How can a small protein settle on a surface that is partly oily and partly polar? Nonpolar groups gain from being covered, while charged and hydrogen-bonding groups need a partner in return for any water they lose. That was the problem posed by this site on an anti-sigma factor antagonist from Spongiactinospora. All the structures and binding outcomes we will look at were computed, and none came from an assay.

The target: MDDDTLTIATATRHGVLVVRPAGRLVWNTAGIWHSWLETLPQDRLDGPVLIDLAELAFLDATGVSCLINAHRHLRRPGAAVAFARPGARVTRWLQVTGLLALLPVFDTTEAALRSLLRPMVTP

The starting design, a 78-residue minibinder: MDLFELIEKFESDDDFTKEDFKEFLKEAKKFFKRRGLERQFRVFAGFFENVDEDSKFFNKAKRALIGIVDFFVRSLSR

Predicted starting complex, target first:
């Protein structure tokens, strides 16, 4: 039996909560992700969130659902959510599923941060 | 029952039956096919092939699939 593992690190950069899952986000590690999301302090949810995928090695369909769920639950008026730095396997998964076109995914943390910190422009 | 109603039924604490899930798959396939996304749906749905319906994995995969489809429905129906 394989030891699928998932760890989640957090940091704050420029008022953005940076969340970095590492390892495999799959059916048997999804509970770790859900538990993290449920225990996230409300004061850490005041601003935008960046989910940094650089250390995420693999997803299955459950893992994709976990990312979608986080996107839905962490968004608030005035506080967007973005993803950054998917590796080749994760990028391919997002491409073939069509999610790359629907989720705000960036190649670098800098691009993601710039998007999240962009002032709203009224037309 | 349309796809949105089936998703709402699943998200409530109501009786989401095996028949409801089969209808969900049928309606979800129509939704994706109508938008040229049938191949994407097959990737998601492929996780159900040869999965024991009584396993813990099946229940998690079912929830995951419904969540993914719900996301597409909300994103593409605005």
């Amino acid at each position: 039996m394989d030891d699928d593992t998932l760890t989640i690190a957090t940091a704050t950069r420029h008022g953005v909560l940076v969340v970095r899952p590492a390892g495999r986000l799959v059916w048997n590690t999804a509970g770790i992700w859900h538990s993290w999301l449920e225990t996230l302090p409300q004061d850490r949810l005041d601003g935008p969130v960046l989910i940094d995928l650089a250390e995420l090695a693999f997803l299955d369909a459950t893992g994709v659902s976990c990312l979608i769920n986080a996107h839905r639950h962490l968004r608030r008026p005035g506080a967007a959510v973005a993803f950054a730095r998917p590796g080749a396997r994760v990028t391919r998964w997002l491409q073939v599923t069509g999610l790359l076109a629907l989720l705000p995914v960036f190649d670098t943390t800098e691009a993601a941060l710039r998007s999240l910190l962009r002032p709203m422009v009224t037309p | 029952m349309d796809l949105f109603e089936l998703i709402e039924k699943f998200e409530s604490d109501d009786d989401f039956t095996k028949e409801d899930f089969k209808e969900f798959l049928k309606e979800a396939k129509k939704f994706f096919k109508r938008r040229g996304l049938e191949r994407q749906f097959r990737v998601f749905a492929g996780f159900f092939e040869n999965v024991d319906e009584d396993s813990k994995f099946f229940n998690k995969a079912k929830r995951a699939l419904i969540g993914i489809v719900d996301f597409f429905v909300r994103s593409l129906s605005r």

At the outset, the model could not place the binder on the target with any confidence. Each trial mutated the best design so far, which I will call the parent.

## Trial 1: F47Y and F71M

Against the target, the F47Y/F71M variant was predicted to perform worse than the parent. It added a hydroxyl to a ring in the binder's third helix and swapped a ring in the fourth for a flexible chain. Neither design had a reliable placement, so contacts could not explain the loss.

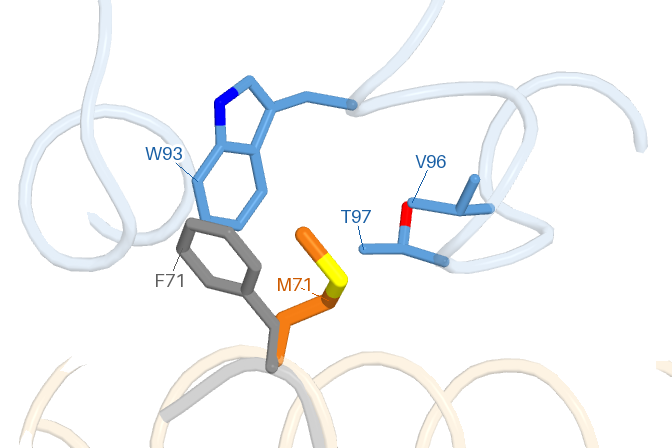
F71M near target Trp93, Val96 and Thr97, with the old binder laid onto the new pose; in all close-ups the old side chain is gray, the new one orange and target residues blue. Only one of the repeated predictions is pictured each time, with dashes for its possible hydrogen bonds; some don't hold up in repeat predictions, and the text doesn't count them.

## Trial 2: T17S

Of the parent and the T17S variant, neither was predicted to be the better binder. The mutation trimmed a methyl group from a binder loop and kept the hydroxyl. The docking stayed uncertain, and the parent stayed.

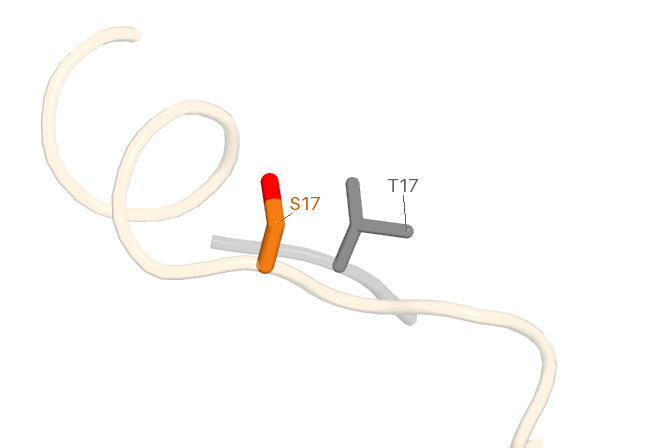
T17S, with no target residue close enough to draw.

## Trial 3: F47K, D70E and R74K

With F47K, D70E and R74K, the binder was expected to grip the target about as tightly as the parent did. This variant could be placed, but it offered little at the mutated positions. In the fourth helix, Glu70 only grazed target Arg72, and neither new lysine found a lasting partner. The mutations were dropped.

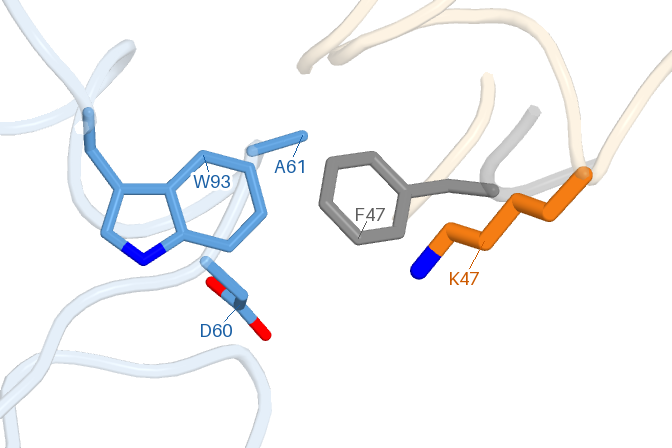
F47K beside target Asp60, Ala61 and Trp93.

## Trial 4: E11D, F47L and R74E

Predicted binding by the E11D/F47L/R74E variant resembled that of the parent. Asp11, in the first helix, made no persistent contact. Leu47 rested against target Ala61, and the charge reversal let Glu74 form salt bridges with target Arg72 and Arg75. These were sensible pairings, yet they brought no net gain, perhaps because exposed salt bridges compete with water. The parent stood.

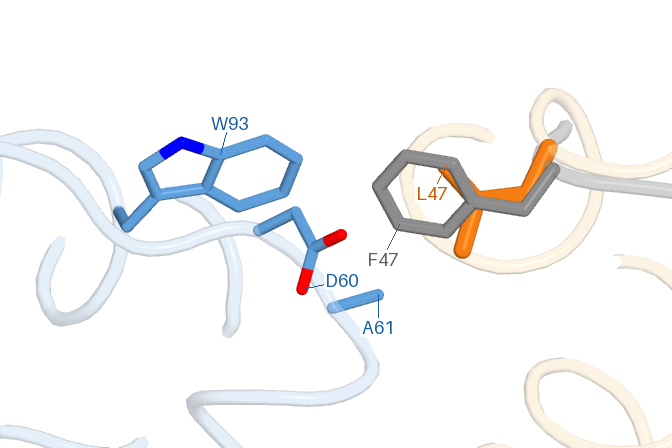
F47L beside target Asp60, Ala61 and Trp93.

## Trial 5: I68R

The I68R variant performed worse against the target than the parent in the prediction. A branched hydrocarbon in the fourth helix had become a long, charged side chain. With no trustworthy pose for either design, we can only infer that this position preferred something nonpolar.

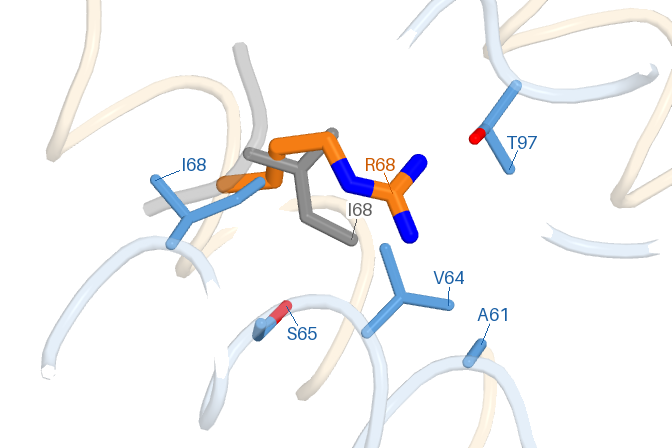
I68R among target Ala61, Val64, Ser65, Ile68 and Thr97.

## Trial 6: R63K

Between the parent and the R63K variant, the calculation found no better binder. This fourth-helix mutation kept the positive charge while changing the group that carried it. The placement remained unresolved, and the mutation was set aside.

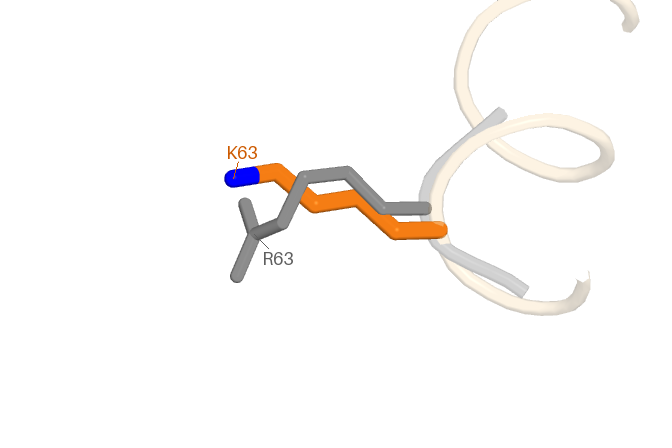
R63K, with no target residue near enough to show.

## Trial 7: F47H, F72L and R74A

Once F47H, F72L and R74A were made, the binder was expected to hold the target more loosely than the parent. Position 47 became more polar, while the fourth helix lost an aromatic ring and a charge. Neither design docked convincingly, and no single mutation could be blamed.

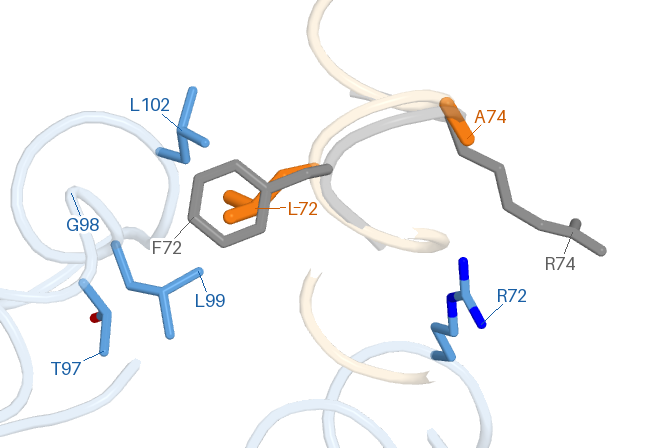
F72L and R74A with target Arg72, Thr97, Gly98, Leu99 and Leu102.

## Trial 8: F71A

Computed binding by the F71A variant trailed that of the parent. Here the ring of binder Phe71 was removed with no other change. The poses were again uncertain, but the result suggested that a large side chain at this position supplied useful surface.

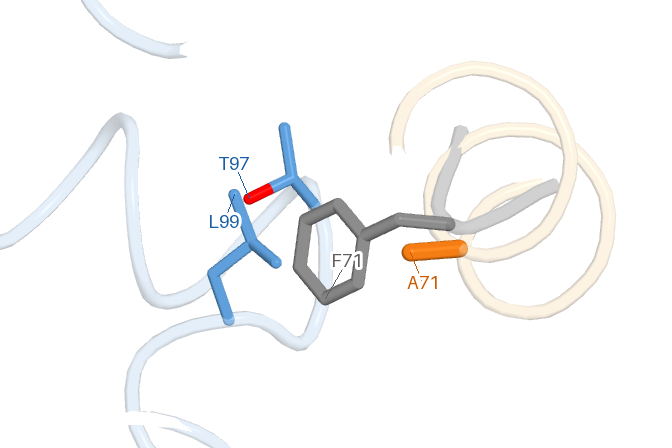
F71A near target Thr97 and Leu99, with the old binder laid onto the new pose.

## Trial 9: F47V, S75T and L76V

Against the target, the F47V/S75T/L76V variant was modelled as on par with the parent. All three new residues branch at the beta carbon, which helices generally accommodate less readily, and two sat near the end of the fourth helix. No dependable pose emerged, and the starting design remained the parent.

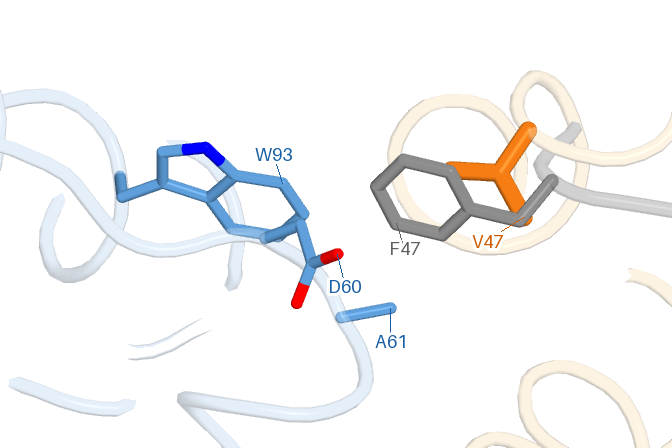
F47V beside target Asp60, Ala61 and Trp93.

## Trial 10: F57E and G67V

Of the parent and the F57E/G67V variant, the predicted better binder was the variant, by a wide margin. The previously unplaced binder now had a defined position, with both mutated residues of its fourth helix on the target. Glu57 lay against Trp27, in a target loop, and Val67 against Ser65, in a target helix.

Glycine has no side chain to offer and tends to loosen a helix, so valine may have added both contact and order. Glutamate could lay its methylene groups against the tryptophan while leaving its charge in water. Either mutation might have driven the gain, and both were carried forward.

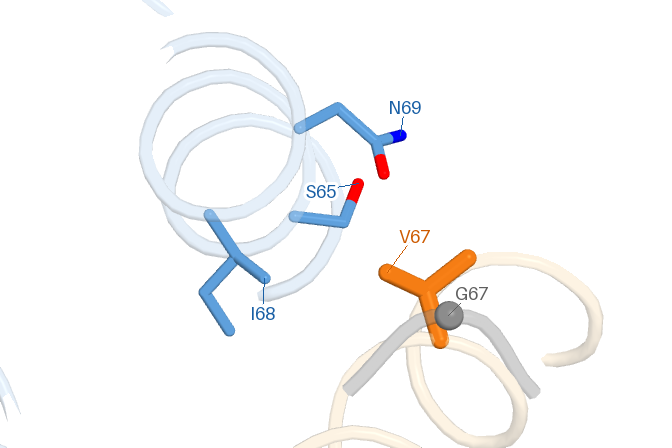
G67V with target Ser65, Ile68 and Asn69.

## Trial 11: A64W and D70Y

With A64W and D70Y, the binder was expected to grip far more loosely than the new parent. In that parent's fourth helix, Ala64 fitted against target Ala61 and Thr62, and Asp70 formed a salt bridge with target Arg72. The variant no longer had a credible pose. Tryptophan plausibly crowded a space suited to a methyl group, while tyrosine removed the charge that paired with the arginine.

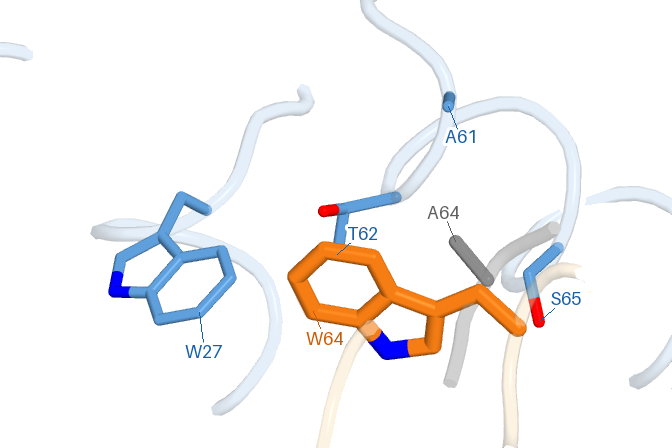
A64W among target Trp27, Ala61, Thr62 and Ser65.

## Trial 12: V43M and F71Y

Predicted binding by the V43M/F71Y variant fell behind that of the parent. In the third helix, Val43 had only brushed target Val96 and Thr97, whereas Met43 pressed against Val96. Tyr71 kept the phenylalanine's contacts with target Ile68, Leu99, Leu102 and Leu103, and added a hydrogen bond to the backbone of Leu102. Binder Phe44 also gained contact with target Leu99.

These added contacts did not explain the loss, a reminder that a busier interface need not be a better one. The pair was discarded.

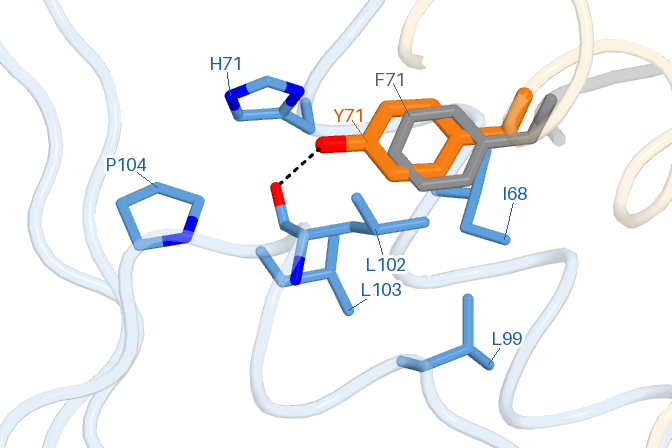
F71Y with target Ile68, His71, Leu99, Leu102, Leu103 and Pro104.

## Trial 13: K9L

Against the target, the K9L variant was predicted to perform on par with the parent. Neither lysine nor leucine at this first-helix position stayed in touch with the target, so the extra hydrophobic surface presumably had nothing there to cover. Lysine was retained.

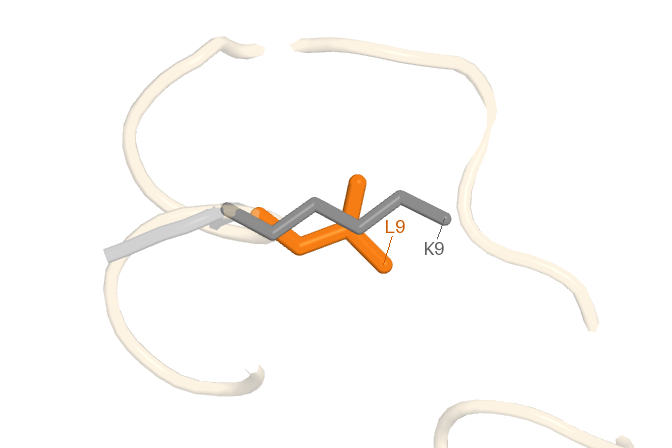
K9L, with no target residue within drawing distance.

## Trial 14: D70V and L76D

Of the parent and the D70V/L76D variant, the calculation favored the parent. Binder Asp70 had paired with target Arg72, and Leu76 had lightly touched target Leu102. Neither replacement kept a regular contact. The broken salt bridge was a plausible cause, although an aspartate near the helix's C-terminal end could also have been unfavorable.

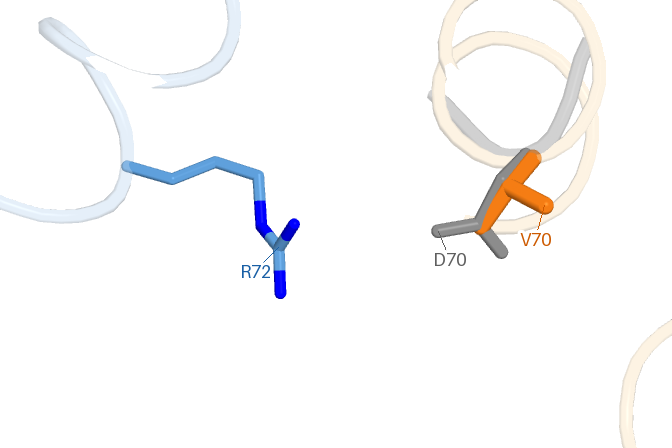
D70V beside target Arg72.

## Trial 15: K56E

Once K56E was made, the binder was expected to grip the target more tightly than the parent. Lys56, early in the fourth helix, had only skimmed target Trp27, while Glu56 settled against it. Binder Lys60 gained a hydrogen bond to the Trp27 backbone, although binder Ala64 lost contact with target Thr62.

Because the mutation came alone, it earned the credit. It may have seated the helix better against the tryptophan's loop, and a negative charge generally suits the start of a helix. This variant became the parent.

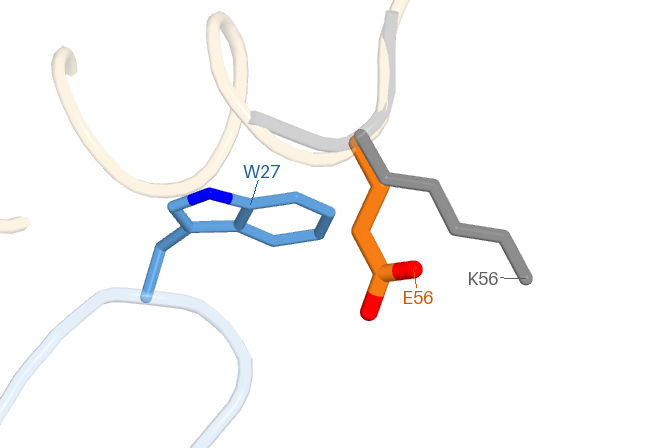
K56E beside target Trp27.

## Trial 16: F44Y, E56Q and F72E

Modelled binding by the F44Y/E56Q/F72E variant trailed far behind that of the parent. The mutations disturbed three contacts: third-helix Phe44 with target Thr97, Glu56 with target Trp27, and Phe72 with target Gly98, Leu99 and Leu102. The variant could not be reliably placed. A carboxylate facing leucines was the most obvious chemical suspect, but the added hydroxyl at 44 and the lost charge at 56 may have contributed.

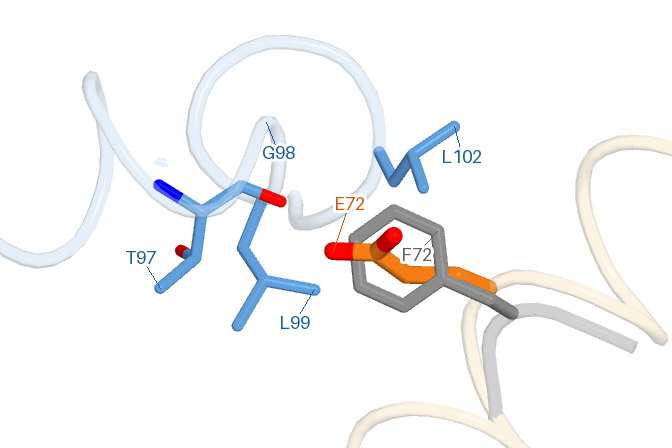
F72E with target Thr97, Gly98, Leu99 and Leu102.

## Trial 17: E57D, I68L and D70N

Against the target, the E57D/I68L/D70N variant was predicted to perform far worse than the parent. Binder Glu57 had rested on target Trp27, binder Ile68 had met target Val64 and Ile68, and Asp70 had paired with target Arg72. The mutations shortened the first side chain, reshaped the second and neutralized the third, and the defined pose was lost. Each looked conservative, but together they apparently removed reach, fit or charge that the interface needed.

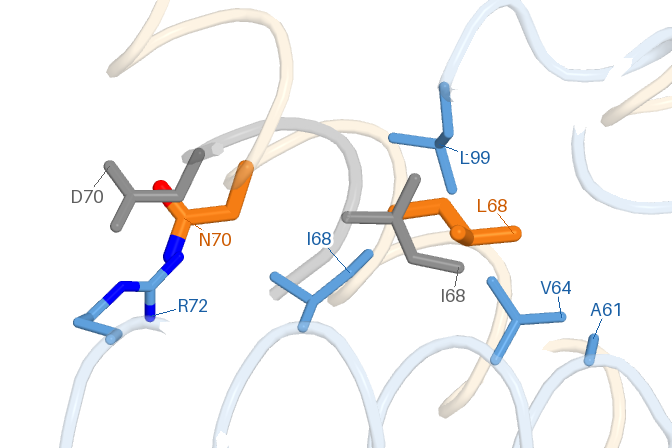
I68L and D70N with target Ala61, Val64, Ile68, Arg72 and Leu99.

## Trial 18: K60S, A61N and F71Y

Of the parent and the K60S/A61N/F71Y variant, the predicted better binder was the variant. Binder Lys60 had lain against target Trp27 and hydrogen-bonded to its backbone, whereas the shorter Ser60 bonded to target Thr62. Binder Ala61 had grazed Thr62, and Asn61 lightly touched target Asp60 and Ala61 as well.

Tyr71 preserved the ring's nonpolar contacts, added contacts with target His71 and Arg72, and hydrogen-bonded to both His71 and the Leu102 backbone. F71Y had also been part of a losing pair in trial 12, without the histidine bond. Its value may have depended on context, or the other mutations may have decided both outcomes. All three mutations were kept.

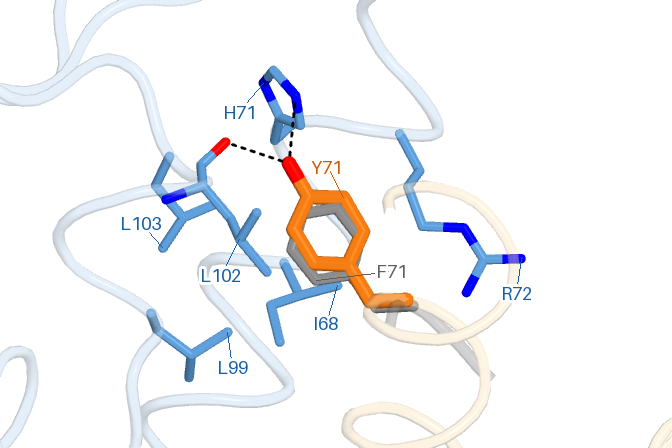
F71Y with target Ile68, His71, Arg72, Leu99, Leu102 and Leu103.

## The design and its target

That variant was the best overall. It carried K56E, F57E, K60S, A61N, G67V and F71Y, had a confidently modelled interface, and was predicted to bind far better than the starting design.

Its sequence: MDLFELIEKFESDDDFTKEDFKEFLKEAKKFFKRRGLERQFRVFAGFFENVDEDSEEFNSNKRALIVIVDYFVRSLSR

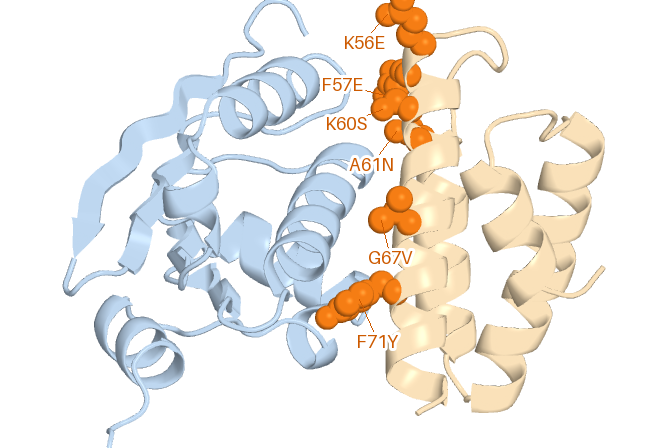
The whole final complex, with the target pale blue, the binder pale orange and side chains that differ from the start as orange spheres.

So what did this target want? The predictions favored a binder whose fourth helix carried most of the interface, with nonpolar side chains at the center. Binder Val67 and Ile68 covered target Val64, Ser65 and Ile68, while the rings of Tyr71 and Phe72 met the patch around target Leu99 and Leu102. The third helix added Gln40, Val43, Phe44 and Phe47 against target Ala61, Trp93, Val96 and Thr97.

Around that center, the favored design had glutamates at 56 and 57 against target Trp27, a small hydrogen-bonding residue at 60 for target Thr62, alanine at 64, and an acid at 70 for target Arg72. Binder Arg74 still sat near that same arginine, a possible repulsion.

The predictions argued most directly against a positive charge at binder position 68 and against stripping the ring from 71. Less certainly, since these mutations came in groups, they argued against bulk at 64, a charge at 72 and losing the acid at 70.